# Nanobody design against a LytR/AlgR family response regulator

The target is a LytR/AlgR family response regulator transcription factor from uncultured Acetatifactor sp.

Target sequence: MIGAMLHIAIVDDEQTHRDILTKYIEEWRAREGLEVEVEAFTSSEAFYFAWCGQQCCDVLFLDIMMSGTDGISLAKRLREQGKKLNIIFTTGIADYMQEGYEVEAMHYLLKPLRKEKVWECLE

Starting nanobody, numbered sequentially along the chain: QVQLQESGGGLVQAGGSLRLSCTYSGQTYSIRNMGWFRQAPGKERETVATINRRGGSTQYADAVKGRFTISRDNAKDTVYLEMNSLKPEDTAVYYCASNVRRKRIDYHLNWGQGTQVTVSS

Predicted structure:
Amino acid sequence: MIGAMLHIAIVDDEQTHRDILTKYIEEWRAREGLEVEVEAFTSSEAFYFAWCGQQCCDVLFLDIMMSGTDGISLAKRLREQGKKLNIIFTTGIADYMQEGYEVEAMHYLLKPLRKEKVWECLE
Amino acid sequence: QVQLQESGGGLVQAGGSLRLSCTYSGQTYSIRNMGWFRQAPGKERETVATINRRGGSTQYADAVKGRFTISRDNAKDTVYLEMNSLKPEDTAVYYCASNVRRKRIDYHLNWGQGTQVTVSS
């Protein structure tokens, strides 16, 4: 109800990636002393089903290369619905910069993820 | 574990109405939200409507806004989809689904068997 609760979501179909991102974000919130809720989703569909109401999460860490609906496609759908959330793509390759610009991505993170880079995105 | 059971599908004429039901059981505190998907022959599955576990927030696909209503009855552990002004384009298998937490914070979709809705012209 009150305060600056920050809602961070992670969409990645690989458990190890979700786990390490969650760990880095929880360490960041502990250092900053912020109230943060983190939710991880195993697919774009699970995320969309959870967050397609009137309100969306504040920050989305979004894997580009997933089976099913890929991360670029999810981001386009969210922007078409007028969602203004901050999107941070995660990817194993750097070739997606143009696509990220088209969906107004805030940042790109190359895998394997590094804590310092994740924290820079949250600043 | 969450189990889902749908009912209420059938054949109806265009302009008619149907009410789908989804009874849920098991570890229901693990549910973040519930709702309905549908899949027409030869098409991809699409989200139709969602409702959060606490009942305050609903969402609808554009194609069904104003015609479909999702609701829940906590006393009966049931989610409903009331479908009015049905069109032939609404013909599909309708699946109840829930976003369920597996471990601490990992959510995945859990599905029912589906119920056929057929709208004739």

All structures and binding effects described here are computed predictions rather than measurements.

## Round 1: Asn99→Arg

In the starting design, which serves as the first reference, CDR3 residue Asn99 touches target Ala46 and hydrogen-bonds to its backbone. The prediction for Asn99→Arg: probably a worse binder. The variant cannot be placed reliably and is dropped. Arginine may be too long or too charged for this largely nonpolar patch.

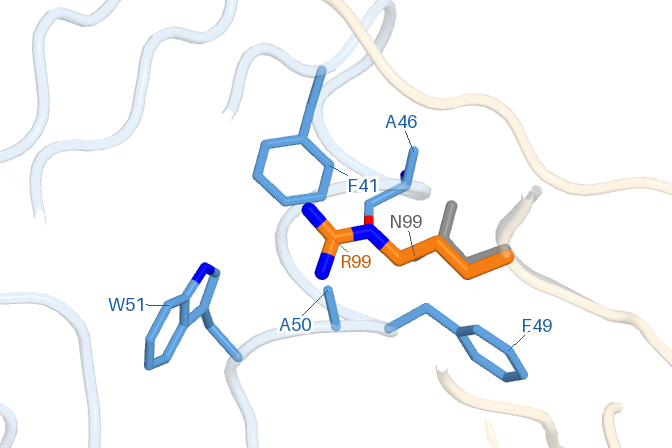
Asn99→Arg laid onto the reference pose, with the old side chain gray, the new one orange and target Ala46, Phe49 and Ala50 blue. These views use one predicted model apiece and draw its polar contacts as dashes; the discussion ignores those that don't recur across predictions.

## Round 2: Asn33→Tyr and Thr50→Ser

Asn33 in CDR1 and Thr50 in CDR2 both lie against target Phe49, and Asn33 hydrogen-bonds to its backbone. The pair of changes is predicted to reduce binding, so the reference stands. No dependable structure emerges, and neither change can be blamed individually.

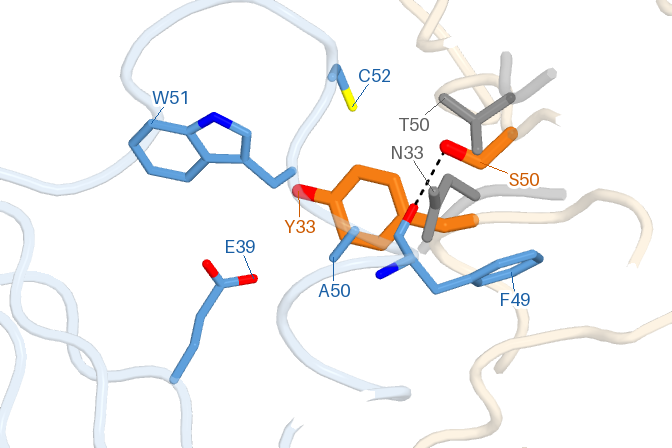
Asn33→Tyr and Thr50→Ser near target Phe49, Ala50 and Cys52.

## Round 3: Arg102→Asn and Tyr107→Gly

In CDR3, Arg102 sits near the like-charged target Arg18. Binder Tyr107 rests on target Glu39 and Phe41 and pairs its backbone with those of Ala40 and Thr42. The combination is likely a setback for predicted binding and is discarded. Its binding mode is uncertain, but glycine's flexibility and missing ring could outweigh any relief of repulsion.

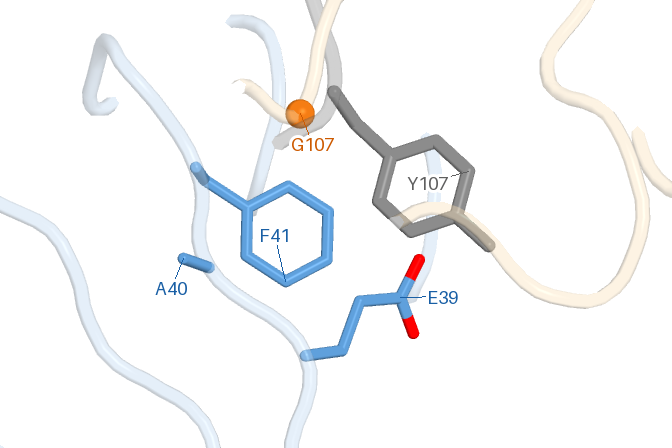
Tyr107→Gly beside target Glu39, Ala40 and Phe41.

## Round 4: Asn33→Gln and Tyr107→Phe

These changes lengthen binder Asn33, which contacts target Phe49, and remove the hydroxyl from the ring lying on target Glu39 and Phe41. One would expect this variant to bind more weakly than the reference, which is retained. Both changes are conservative, and without a trustworthy pose the loss is unexplained.

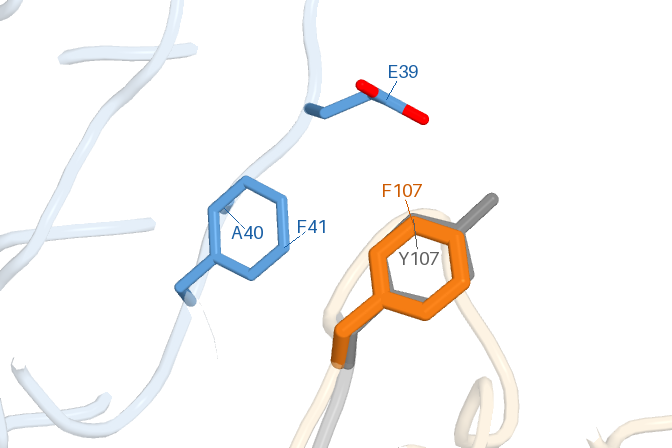
Tyr107→Phe beside target Glu39, Ala40 and Phe41.

## Round 5: Gly35→Pro and Tyr107→Arg

Gly35 in CDR1 grazes target Phe49, while binder Tyr107 runs along the target strand around Ala40. The computed verdict: probably a worse binder, and it is set aside. The complex is poorly defined. Proline could distort the nanobody backbone, or arginine could be a poor substitute for an aromatic ring.

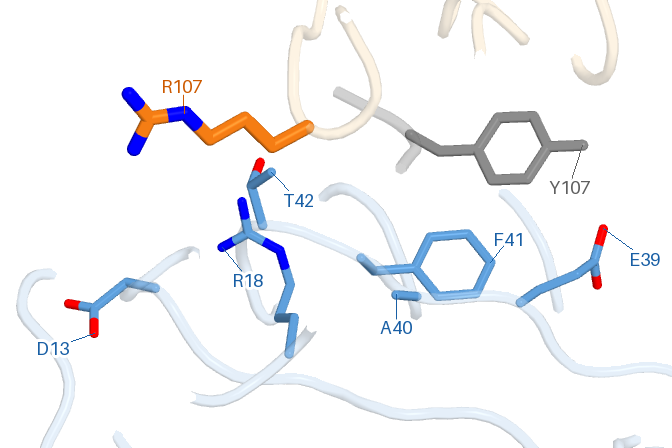
Tyr107→Arg laid onto the reference pose, near target Arg18, Glu39, Phe41 and Thr42.

## Round 6: Thr50→Pro

Binder Thr50, which touches target Phe49, now changes alone. Proline is predicted to enhance binding, and this variant becomes the reference.

Pro50 contacts both Phe49 and Cys52 of the target. Binder Asn33 also reaches Cys52, and binder Gln59 gains a hydrogen bond to target Tyr48, although binder Asn99 loses its packing against target Ala46. A compact nonpolar ring plausibly suits this hydrophobic end of the target helix.

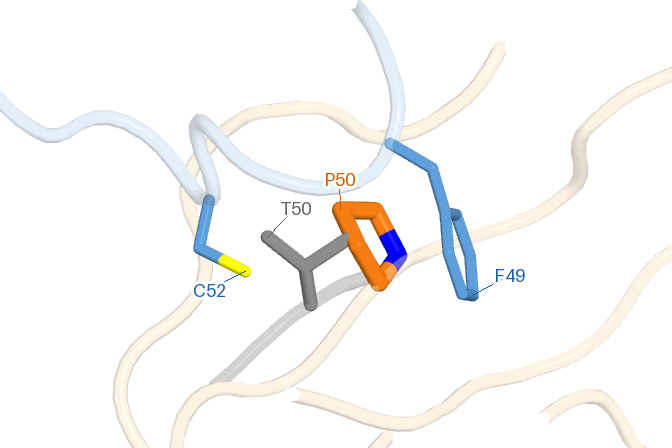
Thr50→Pro next to target Phe49 and Cys52.

## Round 7: Asn33→Lys

Binder Asn33 now touches target Phe49 and Cys52 and hydrogen-bonds to the Phe49 backbone. Asn33→Lys is likely a major setback for modelled binding and is not kept.

Lysine lies against target Phe49 and Ala50 and hydrogen-bonds to Gln54 and the backbones of Ala50 and Cys52. However, the Phe49 backbone bond disappears, binder Gln59 loses contacts with target Tyr48 and Cys52, and binder Ala97 leaves Phe49. In this setting, those losses may outweigh the new bonds.

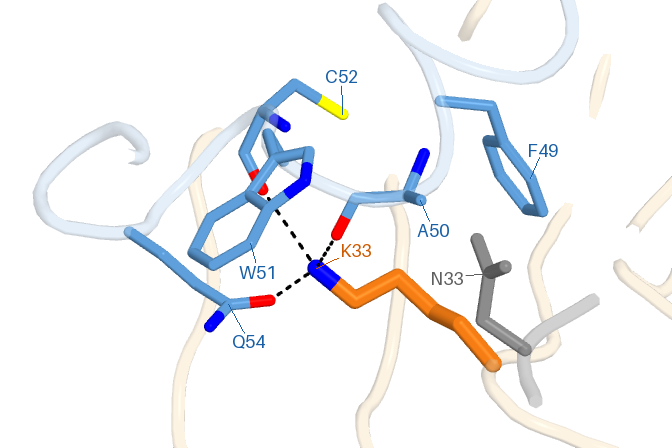
Asn33→Lys among target Phe49, Ala50, Cys52 and Gln54.

## Round 8: Pro50→Leu and Tyr107→Phe

Binder Pro50 meets target Phe49 and Cys52, and binder Tyr107 covers target Glu39 and Phe41. One would expect the variant to bind much more weakly, so the reference is unchanged. No reliable pose is found. Leucine may crowd the site, but Tyr107→Phe, shared with round 4, is also a suspect.

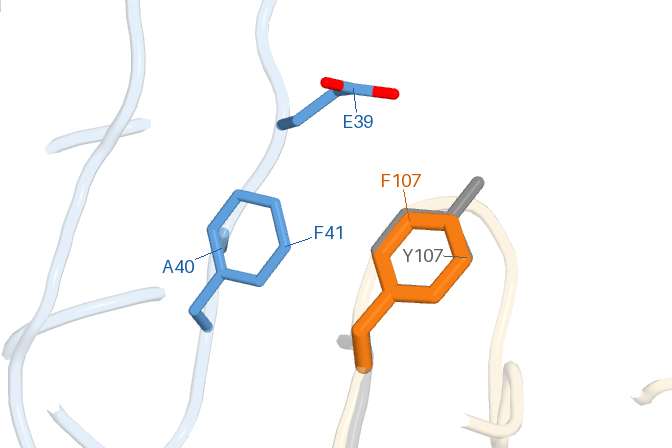
Tyr107→Phe with target Glu39, Ala40 and Phe41.

## Round 9: Asn99→Leu and His108→Asp

In CDR3, Asn99 hydrogen-bonds to the backbone of target Ala46, and His108 leans on target Thr42. The prediction: probably a better binder. Both changes enter the reference.

Leu99 trades the hydrogen bond for nonpolar contact with target Ala46, Phe49 and Ala50, while Asp108 stays against Thr42 and adds a hydrogen bond. Nearby, binder Ile105 gains contact with target Thr22 and Val38, and a few other contacts lapse. Each new side chain appears matched to its surroundings, but their contributions cannot be separated.

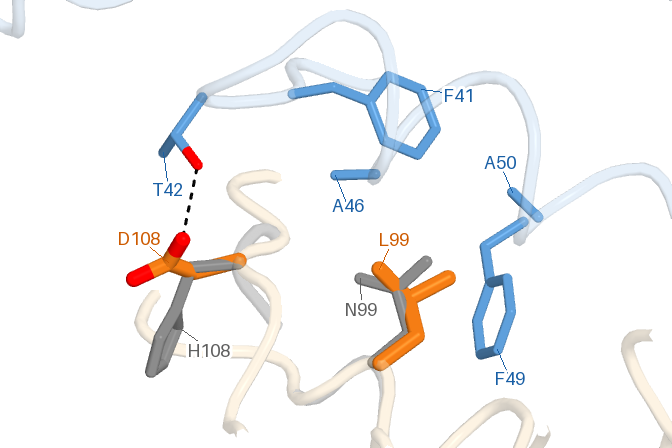
Asn99→Leu and His108→Asp near target Thr42, Ala46, Phe49 and Ala50.

## Round 10: Leu109→Ser

Leu109 in CDR3 spans Glu45, Ala46 and Phe49 on the target helix. Serine is predicted to reduce binding sharply and is rejected. It reaches only Ala46, and binder Thr47 also loses contact with Phe49. A small polar side chain probably leaves too much hydrophobic surface uncovered.

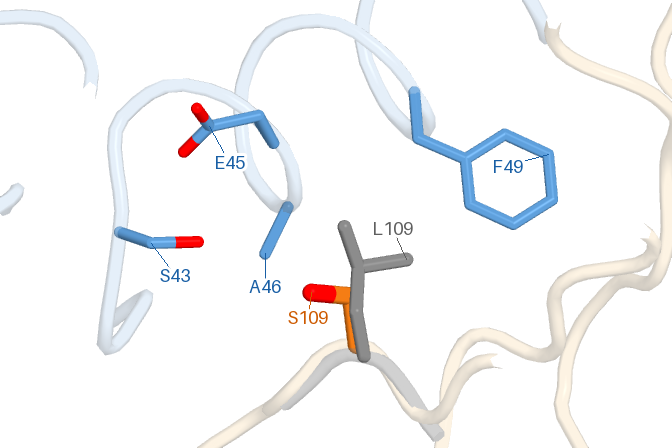
Leu109→Ser facing target Glu45, Ala46 and Phe49.

## Round 11: Asn33→Lys and Leu109→Phe

In this reference, binder Asn33 hydrogen-bonds to the backbones of target Phe49 and Ala50, and binder Leu109 covers target Glu45, Ala46 and Phe49. The pair is likely an improvement in predicted binding and is carried forward.

Lys33 keeps both bonds, adds one to the target Cys52 backbone and rests on Phe49 and Ala50. Phe109 covers the same residues as leucine with a larger side chain. Unlike in round 7, lysine preserves the Phe49 backbone bond, so its effect may depend on its neighbors. Alternatively, Phe109 may supply the gain.

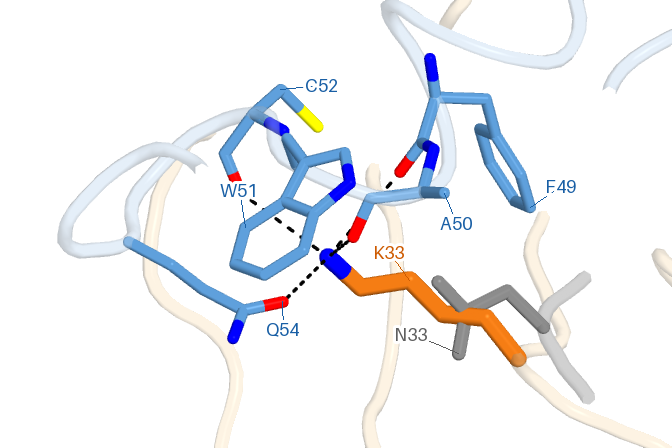
Asn33→Lys with target Phe49, Ala50, Cys52 and Gln54.

## Round 12: Arg102→Ile

Binder Arg102 now has no persistent contact with the target. One would expect the isoleucine variant to bind more tightly than the reference, which it replaces. Ile102 only brushes target Thr42, so contacts do not explain the gain. Removing a positive charge from the vicinity of target Arg18 may help.

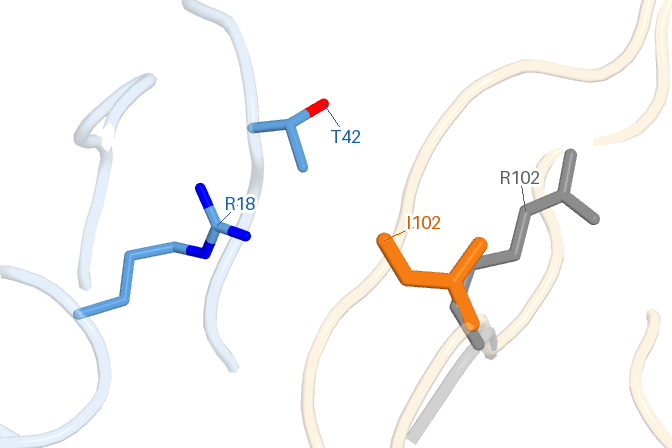
Arg102→Ile near target Arg18 and Thr42.

## Round 13: Lys33→Leu and Tyr107→Asp

Binder Lys33 hydrogen-bonds to target Gln54 and the backbone around Ala50, while binder Tyr107 pairs with target Ala40 and Thr42. The computed verdict: probably a far worse binder, and neither change is kept.

The nanobody shifts on the target. Leu33 touches target Phe49, Ala50 and Gly53 without hydrogen bonds, and Asp107 retains only a glancing contact with Thr42. Weakening two anchors at once probably outweighs a new salt bridge between binder Arg45 and target Glu45.

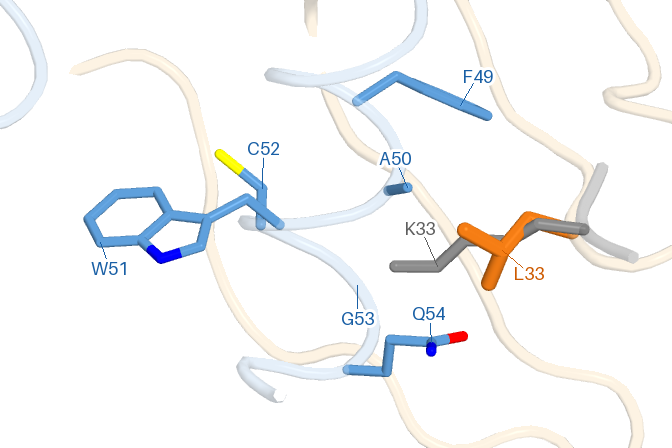
Lys33→Leu among target Phe49, Ala50, Gly53 and Gln54.

## Round 14: Pro50→Tyr

Binder Pro50 sits against target Phe49 and Cys52. Tyrosine is predicted to reduce binding greatly, so proline stays. Tyr50 keeps both contacts and hydrogen-bonds to the Cys52 backbone, but binder Lys33 loses its own bond there, and binder Arg32 loses its bond to target Ala50. The bulky ring seems to displace CDR1.

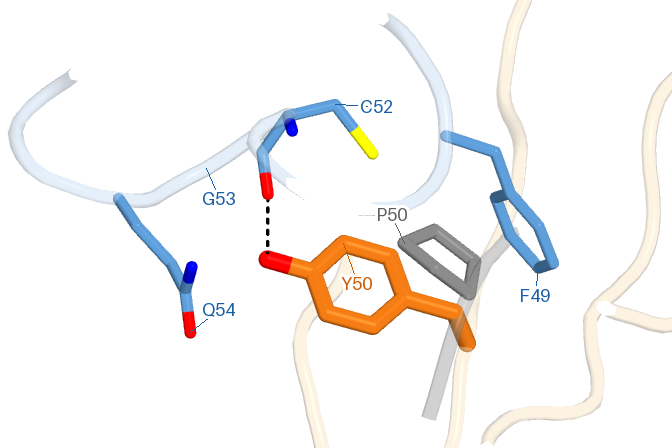
Pro50→Tyr next to target Phe49, Cys52 and Gly53.

## Round 15: Met34→Tyr and Gly35→Leu

Both CDR1 residues make only marginal contact with target Phe49. The pair is likely a severe setback for modelled binding and is dropped. Tyr34 has no stable target contact. Leu35 presses against Phe49, while binder Lys33 loses both its packing and its hydrogen bond to that residue. The added bulk may disturb an already filled site.

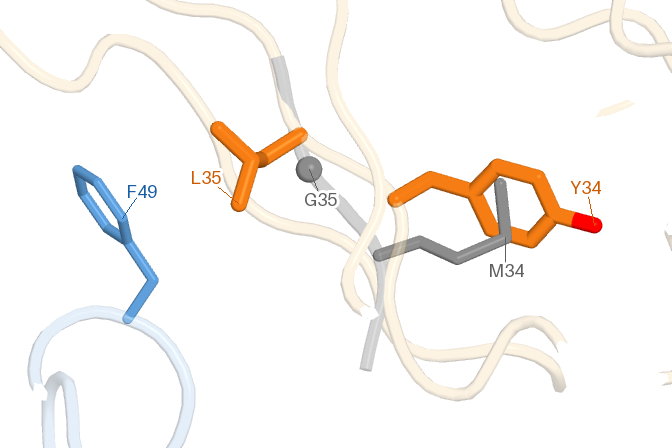
Met34→Tyr and Gly35→Leu near target Phe49.

## Round 16: Asp108→Leu

Binder Asp108 touches and hydrogen-bonds to target Thr42. One would expect the leucine variant to bind far more weakly than the reference, and it is not adopted. Leu108 scarcely reaches Thr42, and binder Arg32 and Thr47 also lose contacts, despite new polar interactions elsewhere. This suggests that the hydrogen bond at position 108 helps seat CDR3.

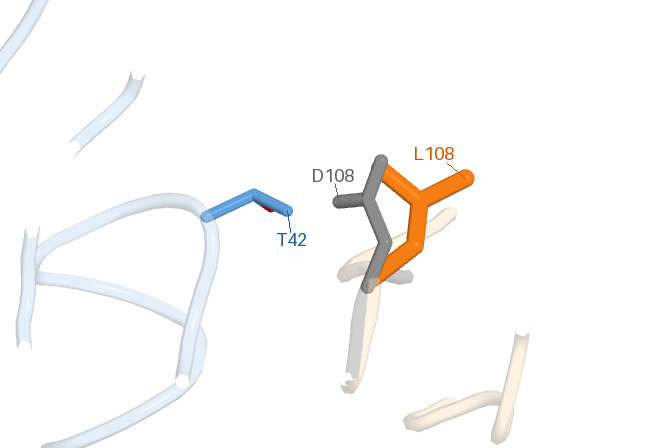
Asp108→Leu beside target Thr42.

## The resulting design and what the target favors

The best design carries Asn33→Lys, Thr50→Pro, Asn99→Leu, Arg102→Ile, His108→Asp and Leu109→Phe. It is predicted to bind far better than the start, with a confidently modelled interface.

Final sequence: QVQLQESGGGLVQAGGSLRLSCTYSGQTYSIRKMGWFRQAPGKERETVAPINRRGGSTQYADAVKGRFTISRDNAKDTVYLEMNSLKPEDTAVYYCASLVRIKRIDYDFNWGQGTQVTVSS

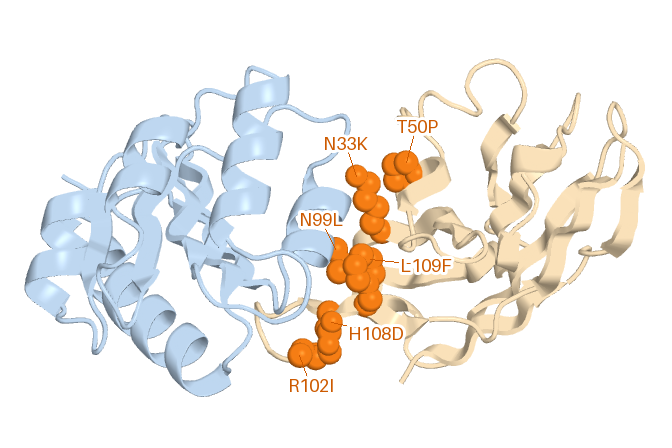
The final complex, with the target pale blue, the binder pale orange and side chains that differ from the start as orange spheres.

The predictions favor a snug, largely nonpolar enclosure around target Phe49. The binder builds it from framework Phe37 and Thr47, a compact proline at 50, and substantial hydrophobic side chains at 99 and 109. At its rim, binder Arg32, Lys33 and Gln59 hydrogen-bond to the target backbone, although lysine at 33 is favored only alongside other changes.

They also favor CDR3 pairing with the target strand through binder Ile105 and Tyr107, with a hydrogen-bonding aspartate at 108 and isoleucine over arginine at 102. Salt bridges link binder Arg32, Lys103, Arg104 and Asp106 to target Glu39, Asp19, Glu26 and Arg18, respectively, though none is tested directly.

The predictions disfavor bulk at binder position 50 or across 34 and 35, arginine at 99, leucine at 108 and serine at 109. Every variant that replaces Tyr107 fares worse, though always with a second change present. New contacts tend not to help when they cost the existing hold on the target's Phe49 region or strand.